# Designing a minibinder against toxin CcdB

Target, toxin CcdB from Lelliottia: MQFTVYRNANKSTVYPYLLDVQSDIIDDLDKRMMIPLSPVDKFPGKWPDRIMPIVRLTDGNDYFAIVIEMVGVPKRGIGADFCSAMTYRNEIKAAIDFVFDGI

Starting binder: SEEEEEEEAAIERARDRLFEEADEALRRINELRRALRAGSGDDAERRRAELRRNLVRLITILKFLIQLFATGDAERKMRIVRRAERYLRNN

Predicted starting complex, target first:
């Protein structure tokens, strides 16, 4: 479901969660377009906030949504639902638009 | 070991340089975006082409940085460093 955060079935400490950004109208494919989420402490330094928006999940921790690593994830790589990131919809879309349009 | 210390220093230097180059690319992108929004049409195509080049450059540099932080293995990090240094020399 779009803007749902799922656990990464591949048990990654760098990318423990996946953010679904694929339209819910498109639900027939064997892959879904996902943005990996990483704890902010895994990526120290000064990252551009427009491309690397921070989302806070229900575990109280901050995560980078690494939009330039967006990838089609096969069903087997998509774990259990964790929470909704719908409140970050505008920030996530703005980051995707920045990469796509340069604006 | 001395070899491990040299590799860690090379990795750190490469990360620092990549952040500097990303910041420069981002600053240029923001300048070009402002010029296009303010814009007369006279140089718009040139500015859009330069904007595209800087976006590709920024994204490429950020991907190198992401790979460096995402990888724990020093040997893999050094391969990424060598690719990044080659990229910066050629671009």
């Amino acid at each position: 479901m779009q803007f749902t955060v799922y656990r990464n079935a591949n048990k990654s400490t760098v990318y423990p969660y996946l953010l679904d950004v694929q339209s819910d109208i498109i639900d027939d494919l064997d892959k879904r377009m996902m943005i990996p989420l990483s704890p902010v402490d895994k990526f120290p330094g000064k990252w551009p906030d427009r491309i690397m928006p921070i989302v806070r999940l229900t575990d109280g921790n901050d995560y980078f949504a690494i939009v330039i690593e967006m990838v089609g994830v096969p069903k087997r790589g998509i774990g259990a639902d964790f929470c909704s990131a719908m409140t970050y919809r505008n920030e996530i879309k703005a980051a995707i638009d920045f990469v796509f349009d340069g604006i | 070991s001395e070899e491990e210390e040299e590799e860690e220093a090379a990795i750190e230097r490469a990360r620092d340089r990549l952040f500097e180059e990303a910041d420069e690319a981002l600053r240029r992108i923001n300048e070009l975006r402002r010029a296009l929004r303010a814009g007369s049409g006279d140089d718009a195509e040139r500015r859009r082409a330069e904007l595209r080049r800087n976006l590709v450059r920024l994204i490429t540099i950020l991907k190198f940085l992401i790979q460096l932080f995402a990888t724990g293995d020093a040997e893999r990090k050094m391969r990424i460093v060598r690719r990044a240094e080659r990229y910066l020399r050629n671009n």

All structures and binding effects described here are predicted by computation, and none has been measured in a laboratory.

1. This variant has tyrosine in place of Leu62 and leucine in place of Ile66, both on the binder's second helix. The predicted verdict is strongly destabilizing for binding. In the starting design, Leu62 rests against the target's Trp47, Pro48, Ile51 and Ile68, while binder Ile66 meets the target's Phe43, Trp47, Ile66, Ile68 and Glu69. The variant cannot be placed reliably on the target. Tyrosine may crowd this largely hydrophobic patch, but the two effects cannot be separated. The starting design remains the current lead.

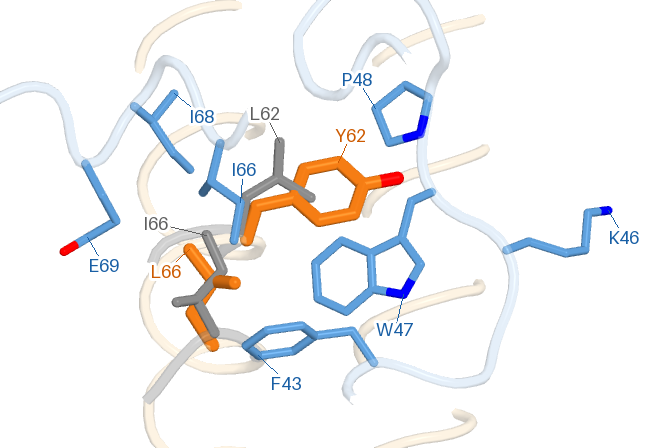
Tyr62 and Leu66 near target Phe43, Trp47, Pro48 and Ile68, with old side chains in gray, new ones in orange and target residues in blue. Each close-up shows one of several predicted models, with close polar atoms joined by dashes; a bond that most other predictions lack is treated as absent in the text.

2. What aspartate in place of Leu26, tyrosine in place of Lys63 and methionine in place of Leu65 do, basically, is sharply reduce predicted binding. Leu26, on the first helix, only grazes the target's Pro48 and Phe98. Lys63 forms a salt bridge with target Glu69 and a hydrogen bond to the backbone of target Ile68, and Leu65 leans on target Trp47. No dependable complex emerges. Losing the lysine's positive charge is one plausible cause among several.

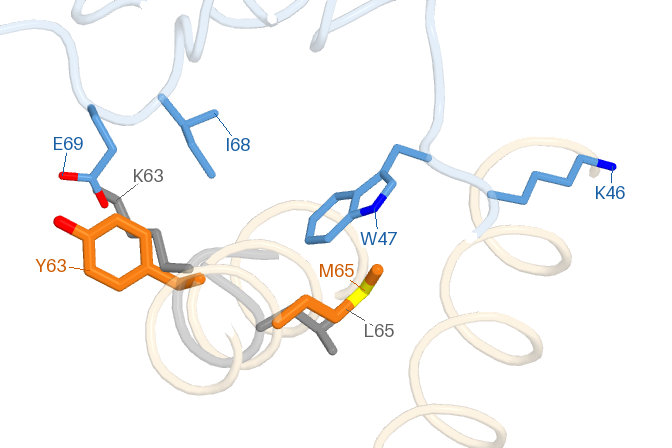
Tyr63 and Met65 with target Lys46, Trp47, Ile68 and Glu69.

3. Lysine in place of Arg33, with tyrosine in place of both Lys63 and Leu65, is expected to weaken binding greatly. Arg33, on the first helix, touches the target's Phe98 and Ile103 and hydrogen-bonds to the latter's backbone, but it also sits near the like-charged target Arg50. Lysine keeps that charge, while the tyrosines replace the partners of target Glu69 and Trp47. The binding arrangement is again uncertain, so no single substitution can be blamed.

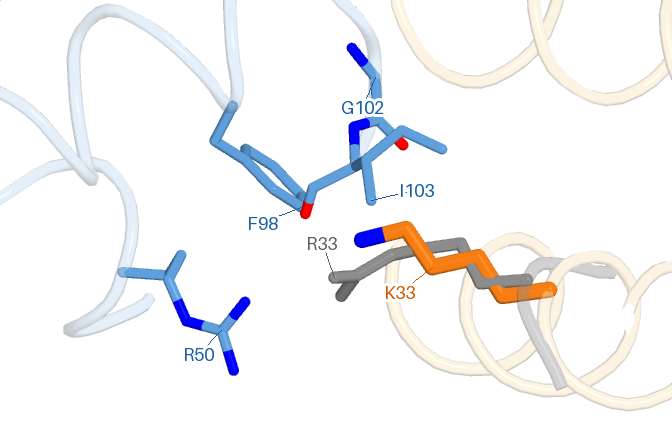
Lys33, laid onto the earlier design's pose, with target Arg50, Phe98, Gly102 and Ile103.

4. Here the changes are arginine in place of Ala38 and tyrosine in place of Leu62. The computed verdict is destabilizing for binding. Position 38 makes no lasting contact either way. Tyr62 still reaches the target's Trp47, Pro48 and Ile51 but loses Ile68. Elsewhere, binder Leu58 gains target Phe98 and binder Phe19 loses target Lys46. The ring can evidently be accommodated, though it seems to fit less well than leucine.

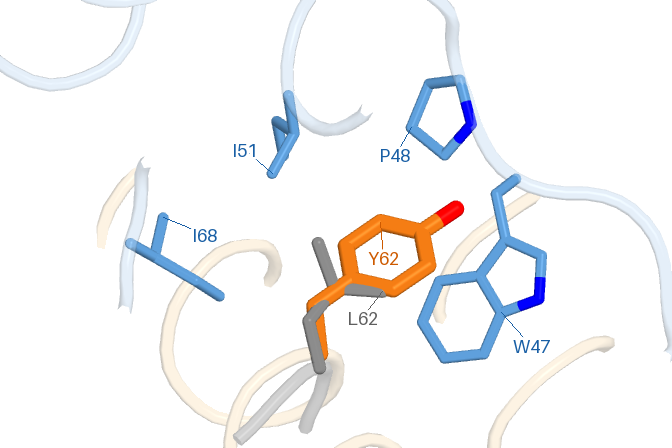
Tyr62 among target Trp47, Pro48, Ile51 and Ile68.

5. Proline in place of Phe19, methionine in place of Leu55 and leucine in place of Ala70 together cut predicted binding severely. Phe19 lies along the target's loop at Gly45, Lys46 and Trp47, Leu55 covers target Phe98 and Gly102, and Ala70 only brushes the target. The new contacts are too uncertain to read. Proline is a natural suspect, since it removes an aromatic ring and lacks the backbone hydrogen-bond donor that a helix needs.

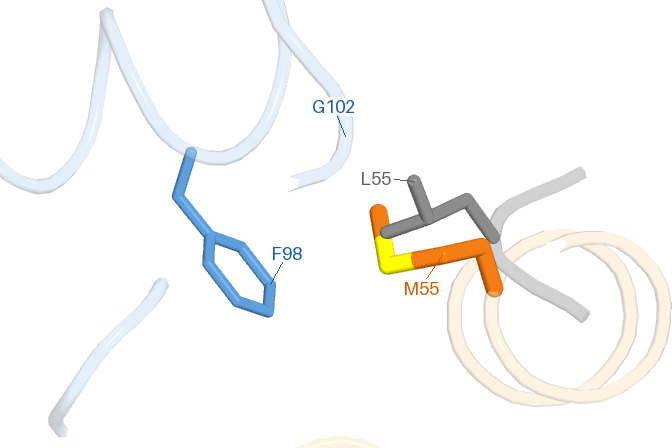
Met55 beside target Phe98 and Gly102.

6. Glutamate in place of Arg33, glutamate in place of Ala35 and leucine in place of binder Ile66 are expected to improve binding. Glu33 gives up the arginine's contacts with target Phe98 and Ile103 and forms a salt bridge with target Arg50. Leu66 keeps the isoleucine's neighbors, and Glu35 stays out of the interface. Binder Leu26 and Leu58 also settle against target Phe98. Turning repulsion into attraction is the most appealing explanation, though it is not tested alone. All three substitutions carry forward in the new lead.

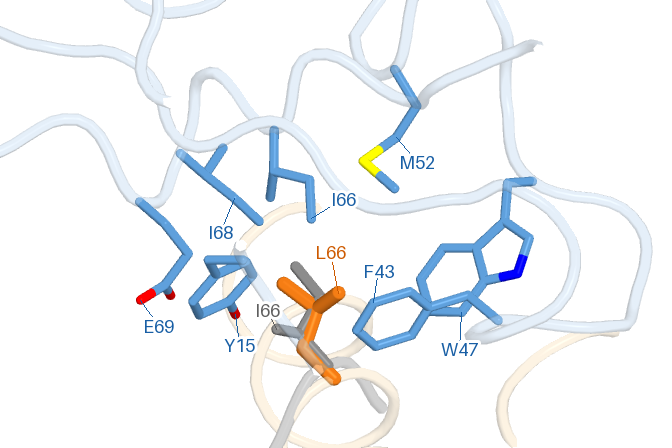
Leu66 among target Phe43, Trp47, Met52, Ile66, Ile68 and Glu69.

7. The only change is glutamate in place of Asp23, and the predicted verdict is neutral for binding. Neither side chain holds a contact with the target from this first-helix position. Lengthening an acidic residue that has no partner there presumably changes little, and the current lead keeps Asp23.

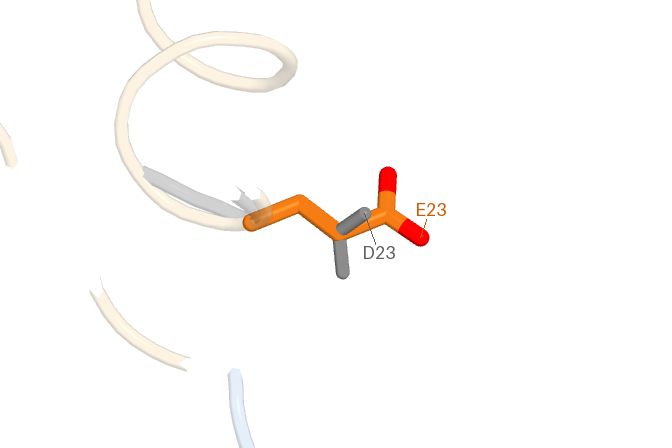
Glu23 in place of aspartate, with no target residue near enough to draw.

8. What tyrosine in place of Leu62 and isoleucine in place of binder Leu68 do is lower modelled binding steeply. Leu62 sits against the target's Trp47, Pro48, Ile51 and Ile68, whereas binder Leu68 has no regular partner on the target. The variant finds no convincing placement. Every variant with Tyr62 has lost ground, which points toward the ring, although the milder loss in variant 4 suggests that the surrounding sequence matters too.

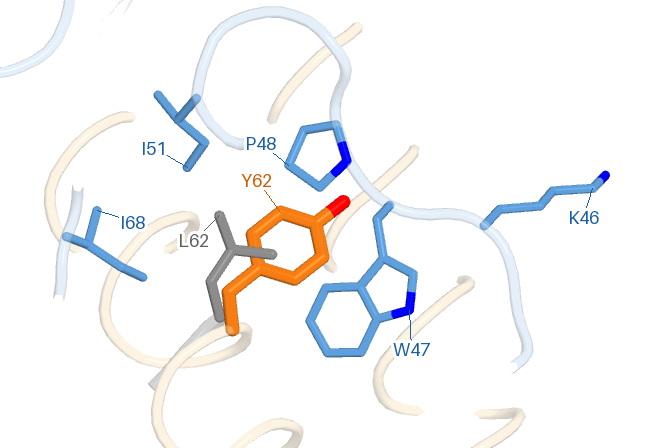
Tyr62 with target Lys46, Trp47, Pro48, Ile51 and Ile68.

9. Tryptophan in place of Phe19, alanine in place of Lys63 and phenylalanine in place of Leu65 are expected to weaken binding drastically. Phe19 and Leu65 both touch target Trp47, and both become larger. Alanine can supply neither the lysine's salt bridge to target Glu69 nor its hydrogen bond to target Ile68. Without a trustworthy model of the complex, crowding and lost polar contacts both remain possible causes.

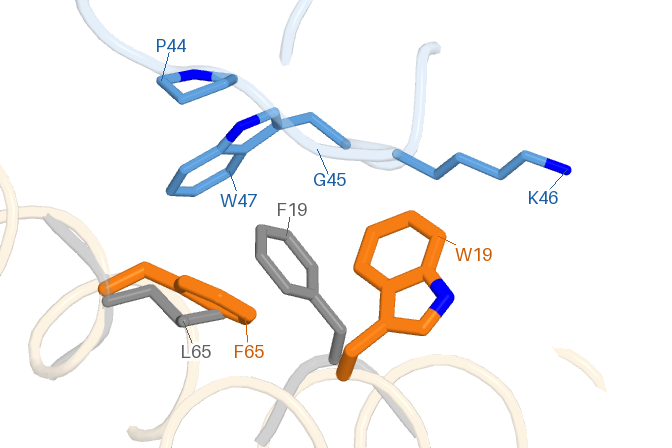
Trp19 and Phe65, laid onto the earlier design's pose, with target Pro44, Gly45, Lys46 and Trp47.

10. This variant has aspartate in place of Asn30, methionine in place of Glu35 and tyrosine in place of Phe69. The computed verdict is neutral for binding. Asn30's hydrogen bond to target Arg50 becomes a salt bridge, and position 35 still makes no contact. Tyr69 keeps the phenylalanine's packing with target Phe43, Pro44 and Trp47 and adds a hydrogen bond to the Pro44 backbone. Polar contacts must repay the cost of displacing water, which may be why there is no net gain. The current lead is unchanged.

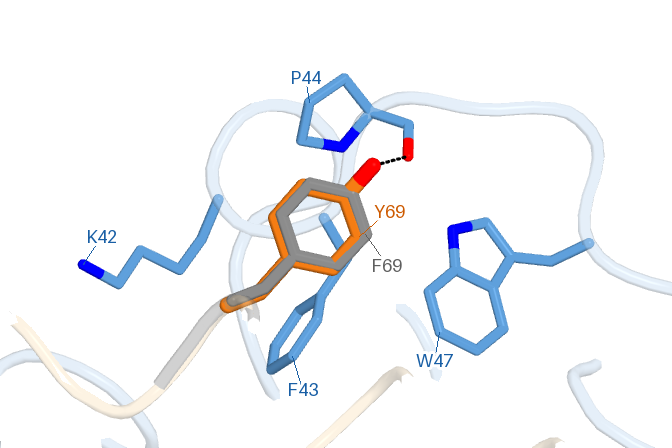
Tyr69 beside target Lys42, Phe43, Pro44 and Trp47.

11. What tryptophan in place of Phe19 does on its own, basically, is leave predicted binding as it was. The larger ring covers the same target residues, Gly45, Lys46 and Trp47. Elsewhere, binder Leu26 and Leu58 lose target Phe98, and binder Asn30 loses its hydrogen bond to target Arg50. Tryptophan thus appears tolerated and is unlikely to explain variant 9 by itself. The current lead keeps Phe19.

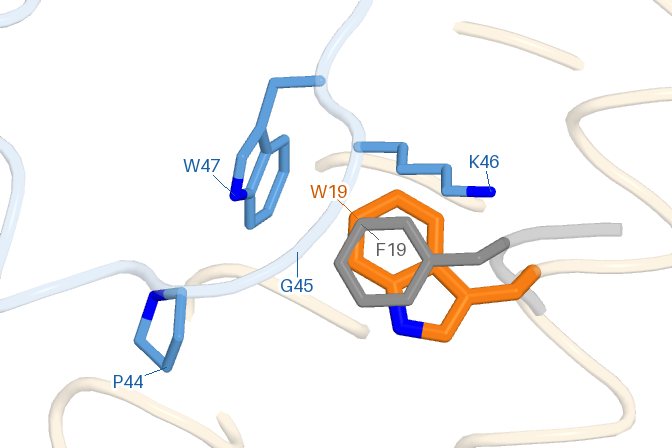
Trp19 along target Pro44, Gly45, Lys46 and Trp47.

12. Glutamine in place of Glu33 and tyrosine in place of Leu65 are expected to weaken binding a great deal. Glutamine has glutamate's shape but lacks the charge for a salt bridge with target Arg50, and tyrosine puts a bulky ring where leucine met target Trp47. No credible arrangement is found. The starting design held its place without that salt bridge, so suspicion leans toward position 65.

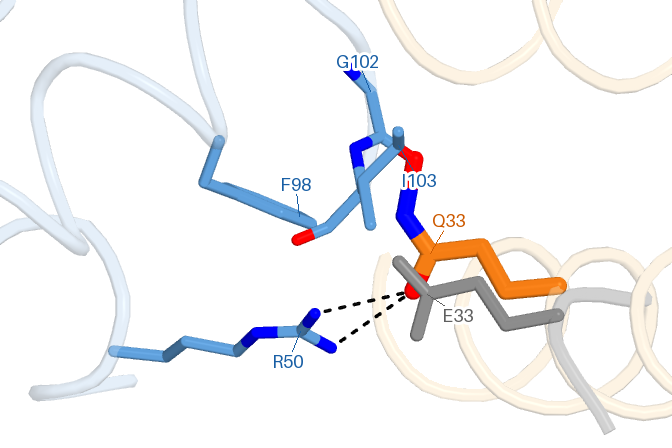
Gln33 near target Arg50, Phe98, Gly102 and Ile103.

13. The changes are phenylalanine in place of Ile59 and aspartate in place of both Leu65 and Phe69. The predicted verdict is heavily destabilizing for binding. Ile59 touches target Ile68, while Leu65 and Phe69 cover target Trp47, with Phe69 also reaching Phe43 and Pro44. The variant's position on the target is unresolved. Burying carboxylates against nonpolar rings is costly and could account for this, though Phe59 may contribute.

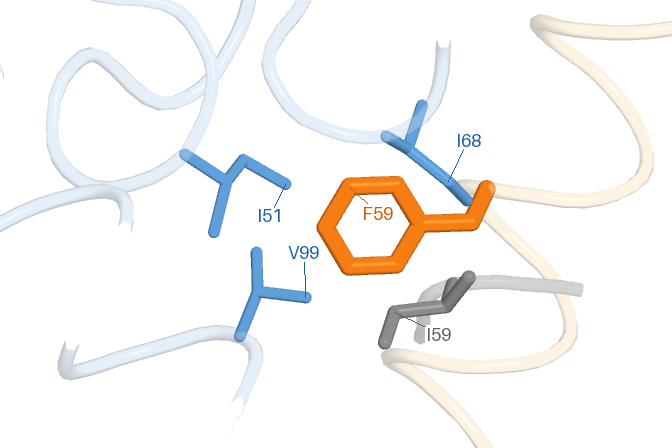
Phe59 with target Ile51, Ile68 and Val99.

14. Histidine in place of Leu62, with nothing else changed, sharply reduces predicted binding. The binder shifts on the target. His62 keeps target Trp47 but trades Pro48, Ile51 and Ile68 for Phe43, Met52 and Ile66. Binder Phe19 slides from target Gly45 and Lys46 to Pro44, binder Ala22 and Leu58 pick up target Trp47, and binder Leu26 leaves target Phe98. Taken with the tyrosine variants, this suggests that the site prefers a compact aliphatic side chain to a ring bearing polar atoms.

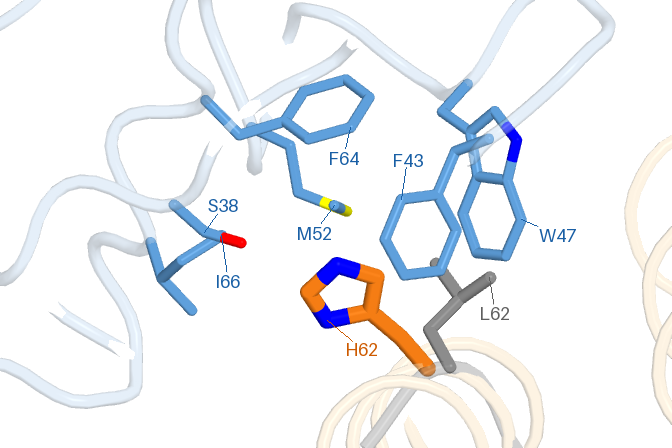
His62, with the old binder laid onto the new pose, near target Phe43, Trp47, Met52 and Ile66.

15. Asparagine in place of Leu66 is expected to weaken binding severely. The leucine nestles among the target's Phe43, Trp47, Ile66, Ile68 and Glu69, and without it the complex cannot be modelled with any assurance. Asparagine is similar in size, so polarity is the likely problem: its amide needs hydrogen-bond partners that this mostly nonpolar site is poorly equipped to offer.

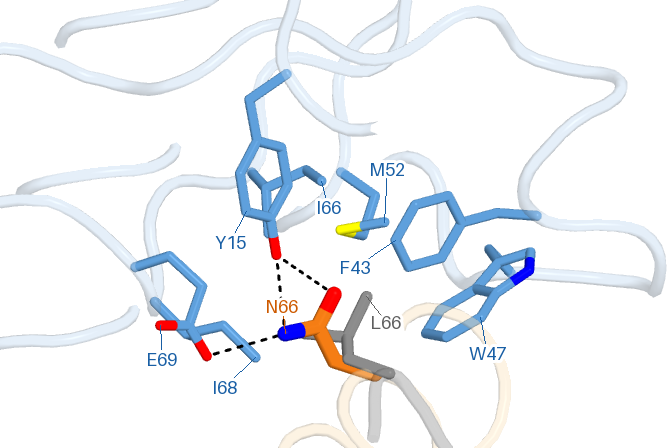
Asn66 among target Phe43, Trp47, Met52, Ile66, Ile68 and Glu69.

16. This variant has glutamate in place of Val56 and isoleucine in place of Phe69. The computed verdict is destabilizing for binding. Position 56 stays clear of the target before and after. Ile69 retains target Phe43 and Trp47 but no longer reaches Pro44. Since tyrosine keeps that contact and is tolerated, a broad aromatic face probably suits this position, although an effect of Glu56 cannot be excluded.

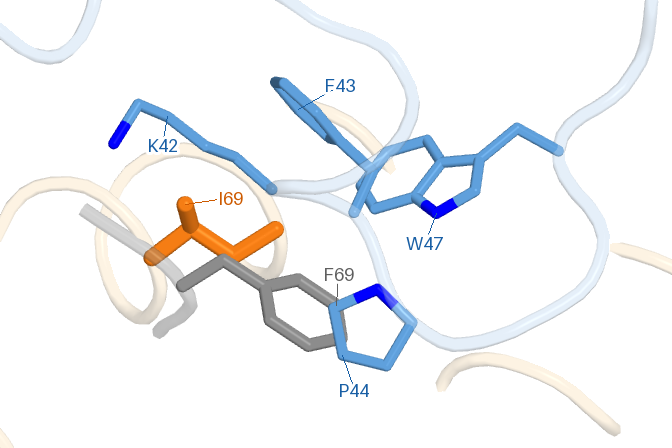
Ile69 beside target Lys42, Phe43, Pro44 and Trp47.

17. What alanine in place of Leu26 and arginine in place of Lys63 do is greatly reduce modelled binding. Arg63 preserves both the salt bridge to target Glu69 and the hydrogen bond to the backbone of target Ile68. Ala26, however, loses target Phe98 and only skims Pro48. The contacts suggest a gap at position 26, but variant 11 loses the same Phe98 contact without penalty, so they do not fully explain the drop.

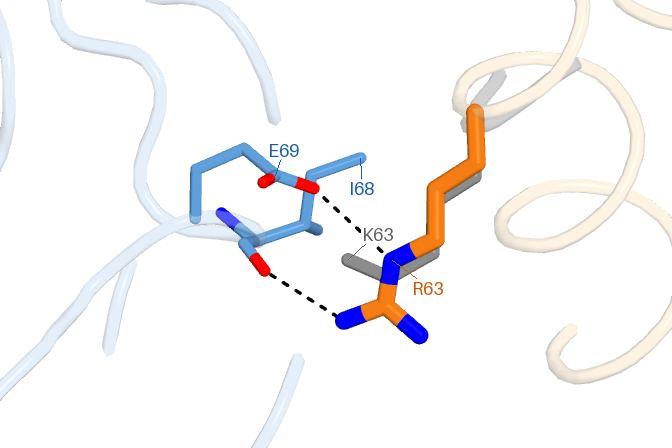
Arg63 with target Ile68 and Glu69.

18. Isoleucine in place of both Leu51 and Leu68, on the binder's second helix, is expected to improve binding. Binder Ile51 touches target Gly102 just as the leucine did, and binder position 68 remains outside the interface. The contacts do not explain the gain, and neither substitution can take sole credit. Both are carried into the new lead.

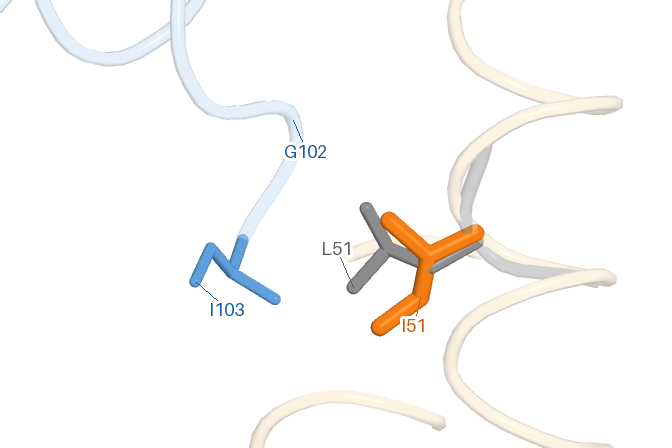
Binder Ile51 near target Gly102 and Ile103.

19. The change is tyrosine in place of Leu26, and the predicted verdict is stabilizing for binding. Leucine's steady contact was with target Phe98. Tyrosine keeps it, extends to target Pro48 and Arg50, and hydrogen-bonds to target Asp49 and the backbone of Arg50. Binder Ile29 also gains target Gly102. The ring appears to fill space that smaller residues leave open while finding polar partners in the loop. This variant becomes the current lead.

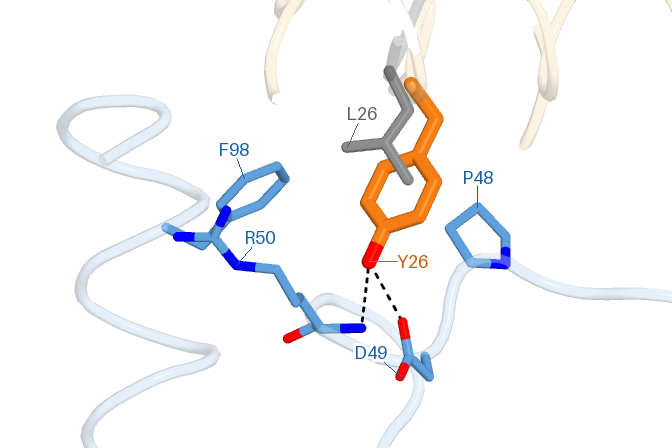
Tyr26 with target Pro48, Asp49, Arg50 and Phe98.

Variant 19 is the best design overall, with a confidently modelled interface and much better predicted binding than the start. It carries Tyr26, Glu33, Glu35, Ile51, Leu66 and Ile68.

Final binder: SEEEEEEEAAIERARDRLFEEADEAYRRINELERELRAGSGDDAERRRAEIRRNLVRLITILKFLLQIFATGDAERKMRIVRRAERYLRNN

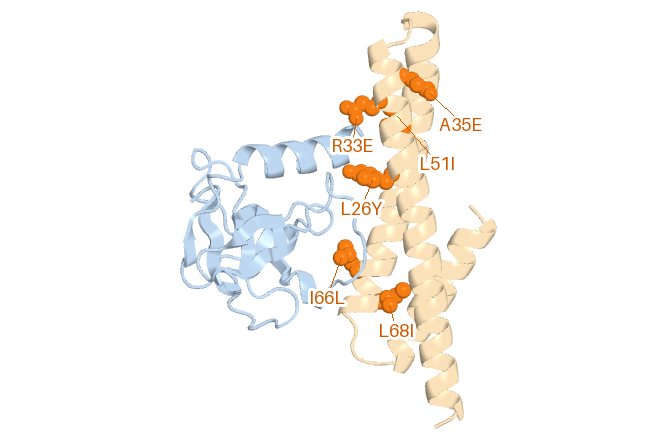
The whole final complex, with the target in pale blue, the binder in pale orange and the side chains that differ from the start as orange spheres.

The predictions favor a binder that covers the hydrophobic surface around the target's Phe43, Trp47, Pro48, Ile51 and Ile68. On the binder, that means leucine at 62, leucine or isoleucine at 66, and aromatic rings at 19 and 69. Leu65 is also worth keeping, since every variant that replaces it fares badly, though always alongside other substitutions. Binder Ile59 adds contact with target Ile68, while binder Ile29, Ile51 and Leu55 cover the region of target Phe98 and Gly102.

Around this core, the predictions favor tyrosine at binder position 26, the only gain traced to a single substitution. They also support Glu33 and Asn30 facing target Arg50, and Lys63 facing target Glu69, with less certainty about each one's share. The choices to avoid are histidine or tyrosine at 62 and a polar residue such as asparagine at 66. Evidence from combined substitutions also argues against proline at 19, a small side chain at 26, loss of the positive charge at 63, and charged residues against the target's Trp47.